# Fitting an antibody to the helical face of a DUF1844 protein

The surface covered by this antibody Fv lay mainly on two helical stretches of a DUF1844 domain-containing protein from Desulfovibrionales. One presented small and nonpolar side chains, while the other mixed charged and hydrophobic ones.

Target: MSEDGQDDLKCVCSDLPQLDFGTFVLSMSSSALVHLGDVPEPESGRIVKNIPAAKQTIDILCMLESKTRGNLTDQESRLLRDMLFELRMKYVQHTD

Starting design: VH: EVQLQQSGPELVKPGASVKVSCKASGYNFNENYMYWVKQSHGKSLEWIGYILPQFGLTSYNQKFKGKATLTVDKSSSTAFMHLNSLTSEDSAVYYCARAESLRHGGMDYWGQGTSVTVSS VL: DIVLTQSPASLAVSLGQRATISCKASQSLKYDGDDLLNWYQQKPGQPPKLLIYAASNLGSAIPARFSGSGSGTDFTLNIHPVQEEDAATYYCQQVRGSPRTFGGGTKLEIK

Predicted starting complex, target first:
């Protein structure tokens, strides 16, 4: 077994730009806004609401807040909390 | 050391457009929210919207959707607010203001304001 | 929209006395244990200046004679002792809901 000698096991699909946590949070937030109908769907340019998908995306971010506790920079933690705050506020507006 | 320098006064005719700029210095422009606020003469303040420059993420007061468009130029650390189809009701002082958080800390630094006057 | 009602619309206070300004919200401003209400001071010809955030926390470099209190829907800004430079208009602002809204303002004059 040679876990120590596995330098060539780098992910070959890593041609994609490096994703940081902040970029990931904003990407998920944008997806939730699309599902809420606040932002047009990128491919069609149309407003297409999918409230269950928005809730799922918000729930994923909420889970990430819990799972990442103690491991985020102050900036990353602030961004995640801000986005959850905004998304929850907007989600409630769509359930009234 | 944090400074927000806004563009100068605008005197315009109805139906025209204006673009107000807000140049930021002394802090991380990309990672902080930029709010825009309207103050009509003798009246209270109205929130227009915010932008997070890192991704151009915007949120608008529904009252100003279609009237105001918020953008940034990250390379010059400058935020912009474009107002279209101006009427006399758009005559006001417009402020940019920084916030580190959407829920906490408030708008702690403000630009000096840009007066927009719409007259025939 | 969350409506913020400030009272009084104006008041005049003698130097060294206490000024008390009320802000009442049409619905609770609580979120996750915090009251999401800010206070700003605006002098003529100047932009607003942050005084208080989250109901009771002093902004950076704000004198301790300014204090905020209240919870839920009822909030108060106190200035004690009042000084000449405190002549200004004071606004409350909520960030609990969308859109963010401001109170109508309270003008403080020094007798």
């Amino acid at each position: 077994m040679s876990e120590d000698g596995q330098d060539d096991l780098k992910c070959v699909c890593s041609d994609l730009p490096q994703l940081d946590f902040g970029t990931f949070v904003l990407s998920m937030s944008s997806s939730a806004l699309v599902h809420l109908g606040d932002v047009p769907e990128p491919e069609s340019g149309r407003i297409v609401k999918n409230i269950p998908a928005a809730k799922q995306t918000i729930d994923i971010l909420c889970m990430l807040e819990s799972k990442t506790r103690g491991n985020l920079t102050d900036q990353e933690s602030r961004l995640l909390r801000d986005m959850l705050f905004e998304l929850r506020m907007k989600y409630v507006q769509h359930t009234d | 050391e944090v400074q927000l320098q806004q563009s100068g006064p605008e005197l315009v005719k109805p139906g025209a457009s204006v673009k107000v700029s807000c140049k930021a210095s002394g802090y991380n422009f990309n990672e902080n929210y930029m709010y825009w606020v309207k103050q009509s003469h003798g009246k209270s303040l109205e929130w227009i919207g915010y932008i997070l420059p890192q991704f151009g993420l915007t949120s608008y007061n529904q009252k100003f959707k279609g009237k105001a468009t918020l953008t940034v130029d990250k390379s010059s650390s400058t935020a912009f607010m474009h107002l279209n189809s101006l009427t006399s009701e758009d005559s006001a002082v417009y402020y940019c203001a920084r916030a580190e958080s959407l829920r906490h800390g408030g708008m702690d630094y403000w630009g000096q304001g840009t007066s927009v006057t719409v007259s025939s | 929209d969350i409506v913020l009602t400030q009272s009084p619309a104006s008041l005049a206070v003698s130097l060294g006395q206490r000024a008390t300004i009320s802000c009442k919200a049409s619905q609770s401003l609580k979120y996750d244990g915090d009251d999401l209400l800010n206070w700003y001071q605006q002098k003529p010809g100047q932009p607003p200046k942050l005084l208080i955030y989250a109901a009771s926390n002093l902004g950076s470099a704000i004198p301790a004679r300014f204090s905020g209190s209240g919870s839920g829907t009822d909030f108060t800004l106190n200035i004690h002792p009042v000084q000449e430079e405190d002549a200004a208009t004071y606004y409350c602002q909520q960030v609990r809901g969308s859109p963010r809204t401001f109170g109508g303002g309270t003008k403080l004059e020094i007798k």

All structures and binding outcomes here were estimated by computation, and none was measured. Antibody residues are marked HC (heavy chain) or LC (light chain), and unmarked residues belong to the target. Numbering runs sequentially along each chain. Each step made one replacement in the working design, the best obtained up to that point.

## CDR-H2 and CDR-H1 across the helices

Relative to the starting design, HC F55Y made the predicted interaction stronger. HC Phe55, in CDR-H2, had rested against Thr23 and Leu26. Tyrosine kept both contacts and added Gly22 and Leu79, while neighbouring HC Gln54 gained a hydrogen bond to Gln75. Fuller coverage of this patch probably helped, and the replacement was carried forward.

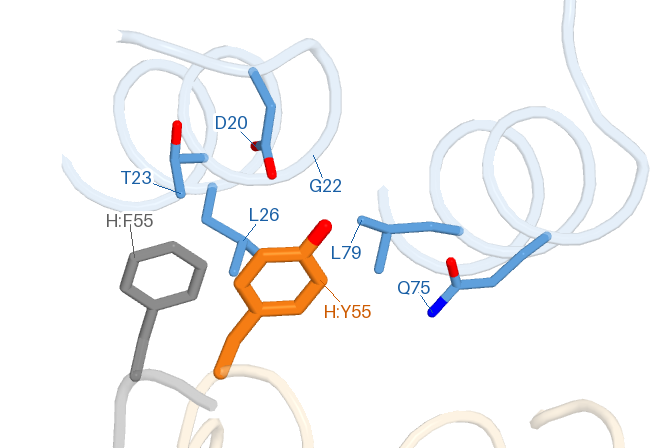
HC F55Y is shown with the old side chain in gray, the new one in orange, and target residues including Gly22, Thr23, Leu26 and Leu79 in blue. Each close-up shows one of several predicted models, with close polar atoms joined by dashes; only those that persist from model to model count as bonds in the text.

In CDR-H1, HC E31D rendered the binder no more or less sticky in the prediction. Glutamate had touched Gln75 and made a backbone hydrogen bond to Arg78. The shorter aspartate lost that bond but formed one to Gln75, apparently an even exchange. Glutamate stayed.

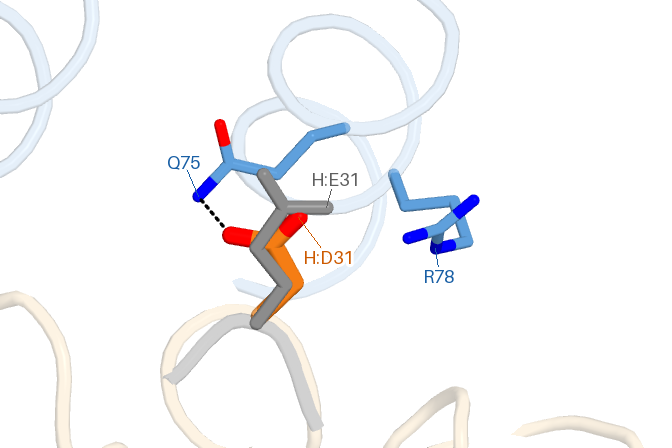
HC E31D is shown with Gln75 and Arg78.

The next replacement was HC Y33D, and the predicted outcome was a steep decline. HC Tyr33 had both lain against Asp82 and hydrogen-bonded to it. Aspartate gave up these contacts and set one negative charge beside another, which was likely repulsive.

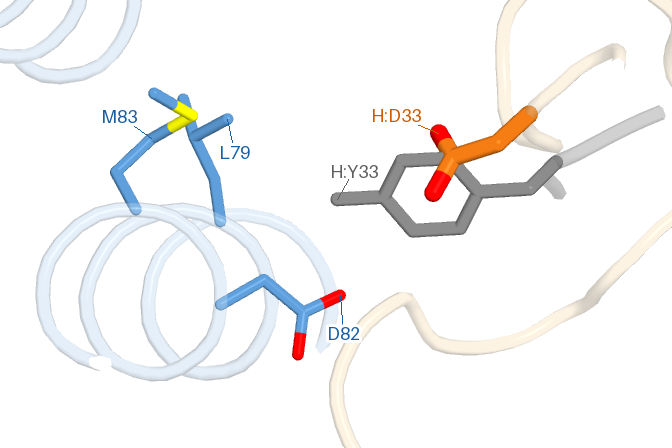
HC Y33D is shown with Leu79, Asp82 and Met83.

Against the working design, HC Y33G made the predicted interaction far weaker. Glycine removed the ring and hydroxyl that had met Asp82, and no reliable docked arrangement emerged. Since glycine adds no charge, losing tyrosine seemed costly even without repulsion. HC Tyr33 was retained.

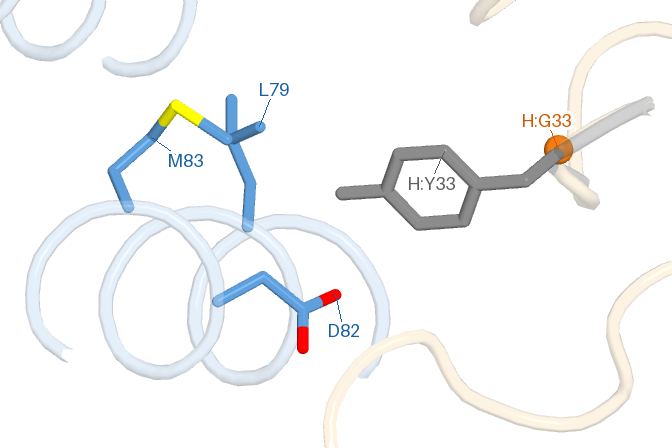
HC Y33G, laid onto the earlier design's pose, is shown with Leu79, Asp82 and Met83.

Back in CDR-H2, HC L57W was predicted to make the binder stickier. Leucine had touched Leu26 and Met83. The broad indole of tryptophan kept both and extended over Ser29, Ser30 and Leu33, plausibly burying more of the helix face. HC Tyr55 also gained a hydrogen bond to Asp20. Tryptophan joined the working design.

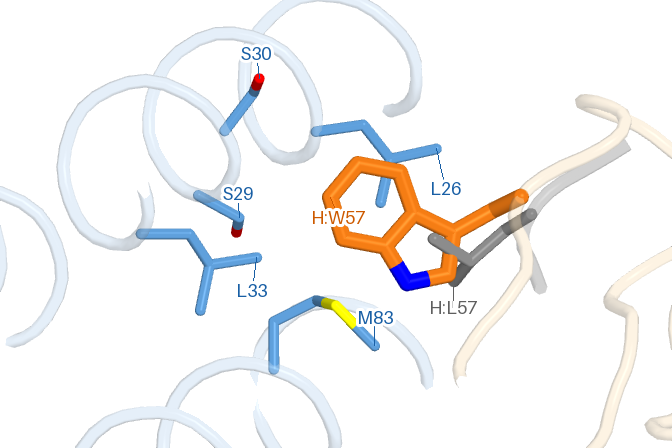
HC L57W is shown with Leu26, Ser29, Ser30, Leu33 and Met83.

## CDR-H3 beside Asp82 and Glu86

The replacement HC L102W brought a large decline in predicted binding. HC Leu102 had nestled against Asp82 and Glu86, with a backbone hydrogen bond to Asp82. Tryptophan lay instead against Arg81, Asp82 and Phe85, without that bond. HC Tyr50 also lost its hydrogen bond to Glu86, and HC Arg103 its contact with Phe85. The ring was probably too bulky to fit without disturbing its neighbours.

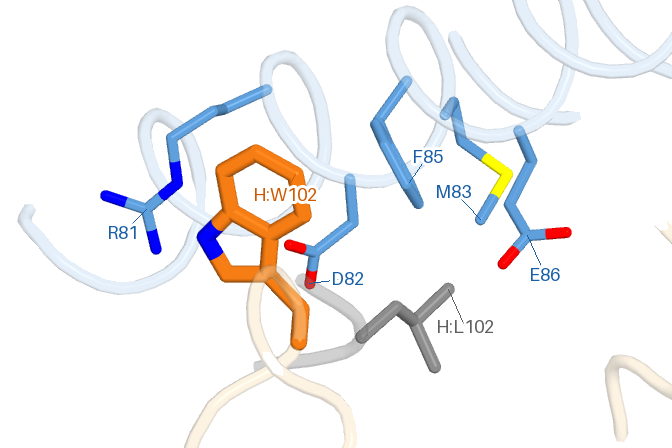
HC L102W is shown with Arg81, Asp82, Met83, Phe85 and Glu86.

Compared with the working design, HC L102H weakened the predicted interaction. Histidine preserved leucine's contacts and added Phe85, although the bond from HC Tyr55 to Asp20 disappeared. The local contacts did not explain the decline; a flat, polar ring may have suited the space poorly. Leucine remained.

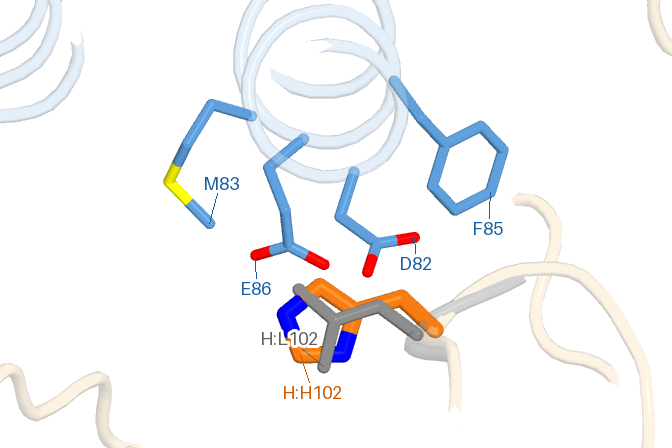
HC L102H is shown with Asp82, Met83, Phe85 and Glu86.

## CDR-H2 around Leu26

HC Y55K left the binder much less sticky in the model. Lysine still touched Leu26 and found a hydrogen bond to Ser27, but it gave up Asp20, Gly22, Thr23 and Leu79. A flexible, charged chain seemed a poor substitute for a ring on this largely nonpolar patch, even though nearby HC residues gained contacts.

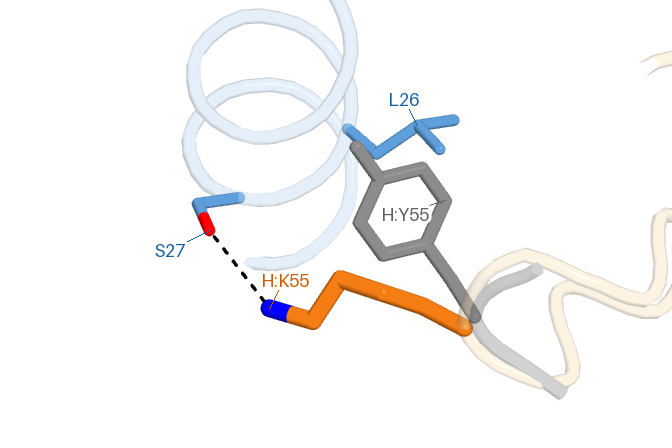
HC Y55K is shown with Leu26 and Ser27, with the old binder laid onto the new pose.

The following step introduced HC W57T, and predicted binding declined. Threonine reached only Leu26, abandoning Ser29, Ser30, Leu33 and Met83, and HC Tyr55 lost its bond to Asp20. Together with the leucine comparison, this suggested that the position rewarded a large nonpolar surface. Both aromatic residues stayed in CDR-H2.

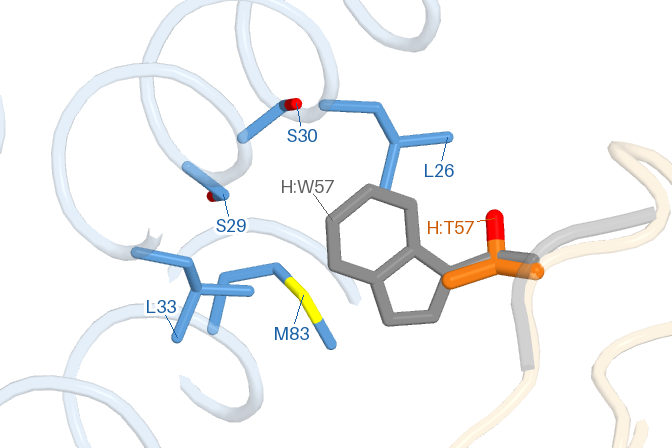
HC W57T is shown with Leu26, Ser29, Ser30, Leu33 and Met83.

## CDR-H1 and CDR-H3 from Arg78 to Glu86

Relative to the working design, HC N32S made the predicted interaction neither stronger nor weaker. Neither asparagine nor serine held a lasting contact with the target, so exchanging these small polar residues presumably mattered little. Asparagine was kept.

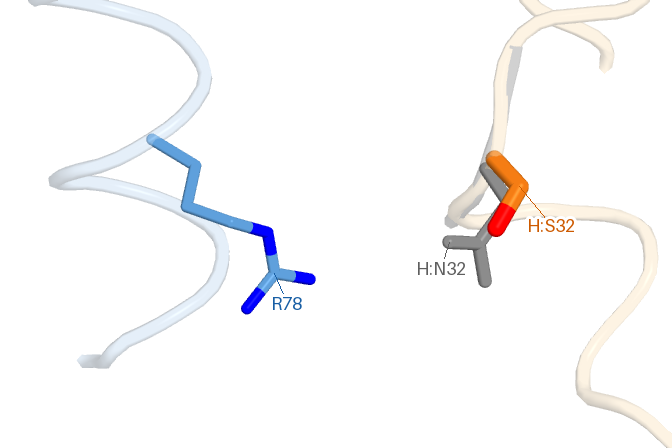
HC N32S is shown with Arg78.

With HC L102V, the modelled binder was about as sticky as before. Valine, another branched hydrocarbon, still fitted against Asp82 and Glu86 but lacked the backbone hydrogen bond. Histidine had kept that bond and fared worse, so side-chain shape and character appeared to matter more. Leucine was retained.

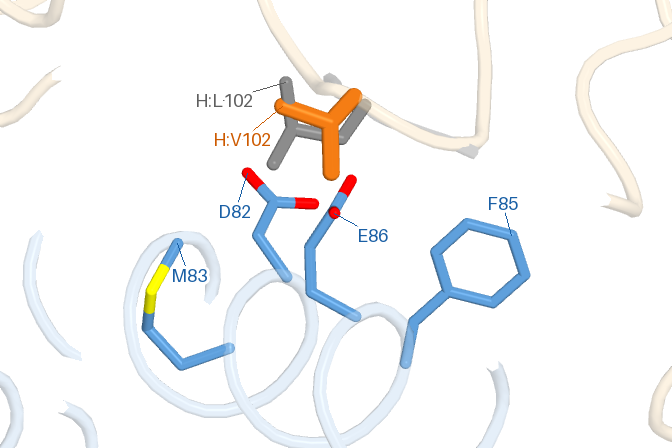
HC L102V is shown with Asp82, Met83, Phe85 and Glu86.

Another step made the replacement HC N32D, with essentially no change in predicted binding. Aspartate formed a salt bridge with Arg78, where asparagine had had no stable partner. Such pairs can yield little because both charges must shed water, which may have applied here. It was not adopted.

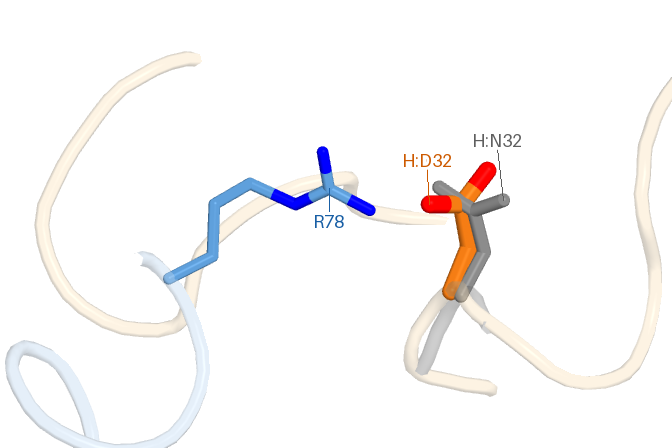
HC N32D is shown with Arg78.

Set against the working design, HC L102N made the predicted interaction weaker. Asparagine touched Asp82 and hydrogen-bonded to its backbone but lost leucine's contact with Glu86. HC Arg103 now lay near the similarly charged Arg81, and the bond from HC Tyr55 to Asp20 was absent. Because asparagine is close to leucine in size, its polarity was a plausible cause. Leucine again stayed.

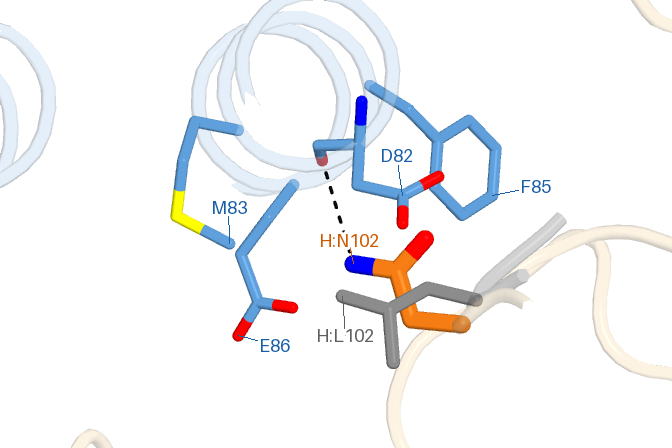
HC L102N is shown with Asp82, Met83, Phe85 and Glu86.

## Around Met89, Glu86 and Gln75

In CDR-L3, LC R96K was predicted to leave the binder's stickiness much the same. Arginine had only grazed Met89, whereas lysine settled against it, as did LC Tyr31. The replacement conserved the positive charge, and the added contact apparently counted for little. Arginine was kept.

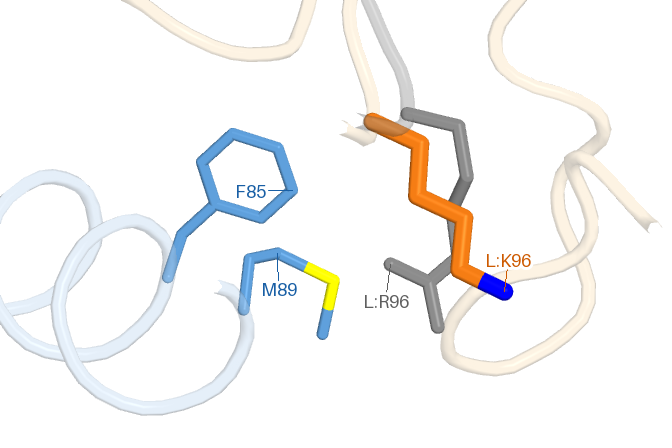
LC R96K is shown with Phe85 and Met89.

The replacement HC Y50F, in CDR-H2, produced a decline in predicted binding. Phenylalanine touched Glu86 but lacked the hydroxyl that had hydrogen-bonded to it. HC Ser59 bonded to Glu86 instead, HC Trp57 traded Ser29 and Ser30 for Leu79 and Glu86, and HC Tyr55 lost Asp20. The hydroxyl thus seemed both to satisfy the carboxylate and to help position the loop, and tyrosine remained.

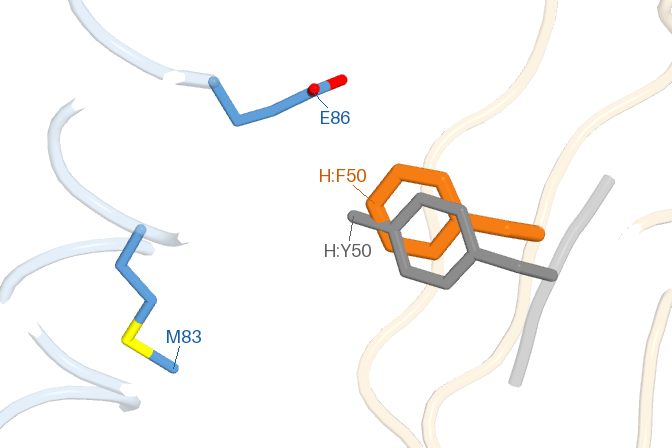
HC Y50F is shown with Met83 and Glu86.

Relative to the working design, HC E31Q left the predicted interaction about equally strong. Glutamine lay against Gln75 as glutamate had, suggesting that the charge was dispensable, but it was not carried forward. The bond from HC Tyr55 to Asp20 vanished here too, so its loss alone was unlikely to explain the earlier declines.

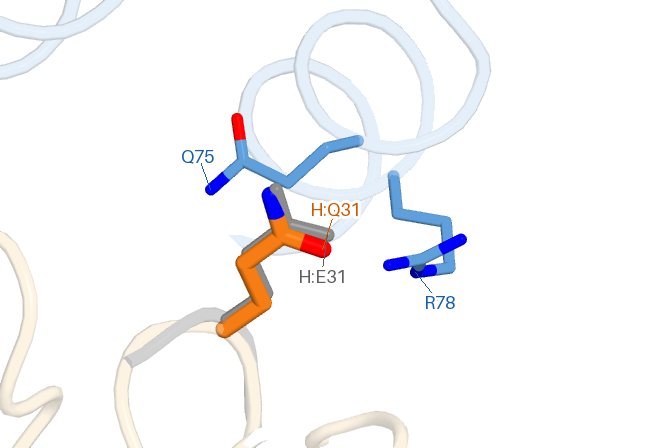
HC E31Q is shown with Gln75 and Arg78.

## The interface as a whole

The best design carried HC F55Y/L57W. Its interface was modelled with confidence, and its predicted binding was far better than that of the starting design.

Final design: VH: EVQLQQSGPELVKPGASVKVSCKASGYNFNENYMYWVKQSHGKSLEWIGYILPQYGWTSYNQKFKGKATLTVDKSSSTAFMHLNSLTSEDSAVYYCARAESLRHGGMDYWGQGTSVTVSS VL: DIVLTQSPASLAVSLGQRATISCKASQSLKYDGDDLLNWYQQKPGQPPKLLIYAASNLGSAIPARFSGSGSGTDFTLNIHPVQEEDAATYYCQQVRGSPRTFGGGTKLEIK

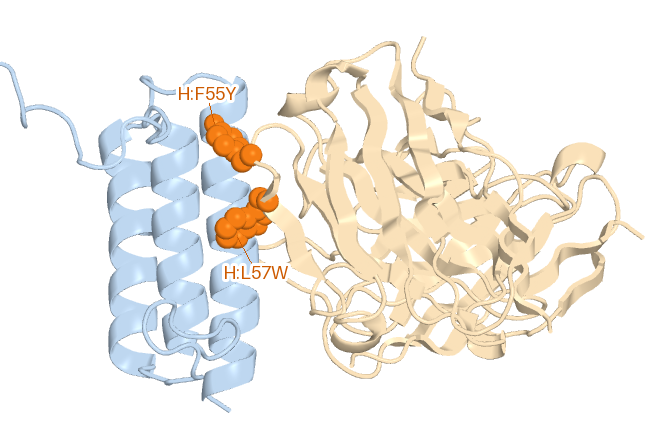
The whole final complex is shown with the target in pale blue, the binder in pale orange, and the side chains changed by HC F55Y/L57W as orange spheres.

The predictions favored broad aromatic side chains around Leu26: tyrosine at HC 55, reaching Gly22, Thr23 and Leu79, and tryptophan at HC 57, reaching Leu33 and Met83. At the acidic pair they favored hydrogen-bonding tyrosines, HC Tyr33 for Asp82 and HC Tyr50 for Glu86, with a compact hydrophobic residue, leucine or valine, at HC 102.

Other contacts in the final model went untested. HC Ser101 bonded to Asp82, LC Arg100 formed a salt bridge with Glu86, and HC Arg103, LC Tyr31 and LC Leu36 gathered around Phe85. HC 31, HC 32 and LC 96 tolerated the conservative replacements tried, without predicted gain.

The predictions argued against aspartate or glycine at HC 33, removing the hydroxyl at HC 50, lysine at HC 55, a small residue at HC 57, and bulky or polar side chains at HC 102.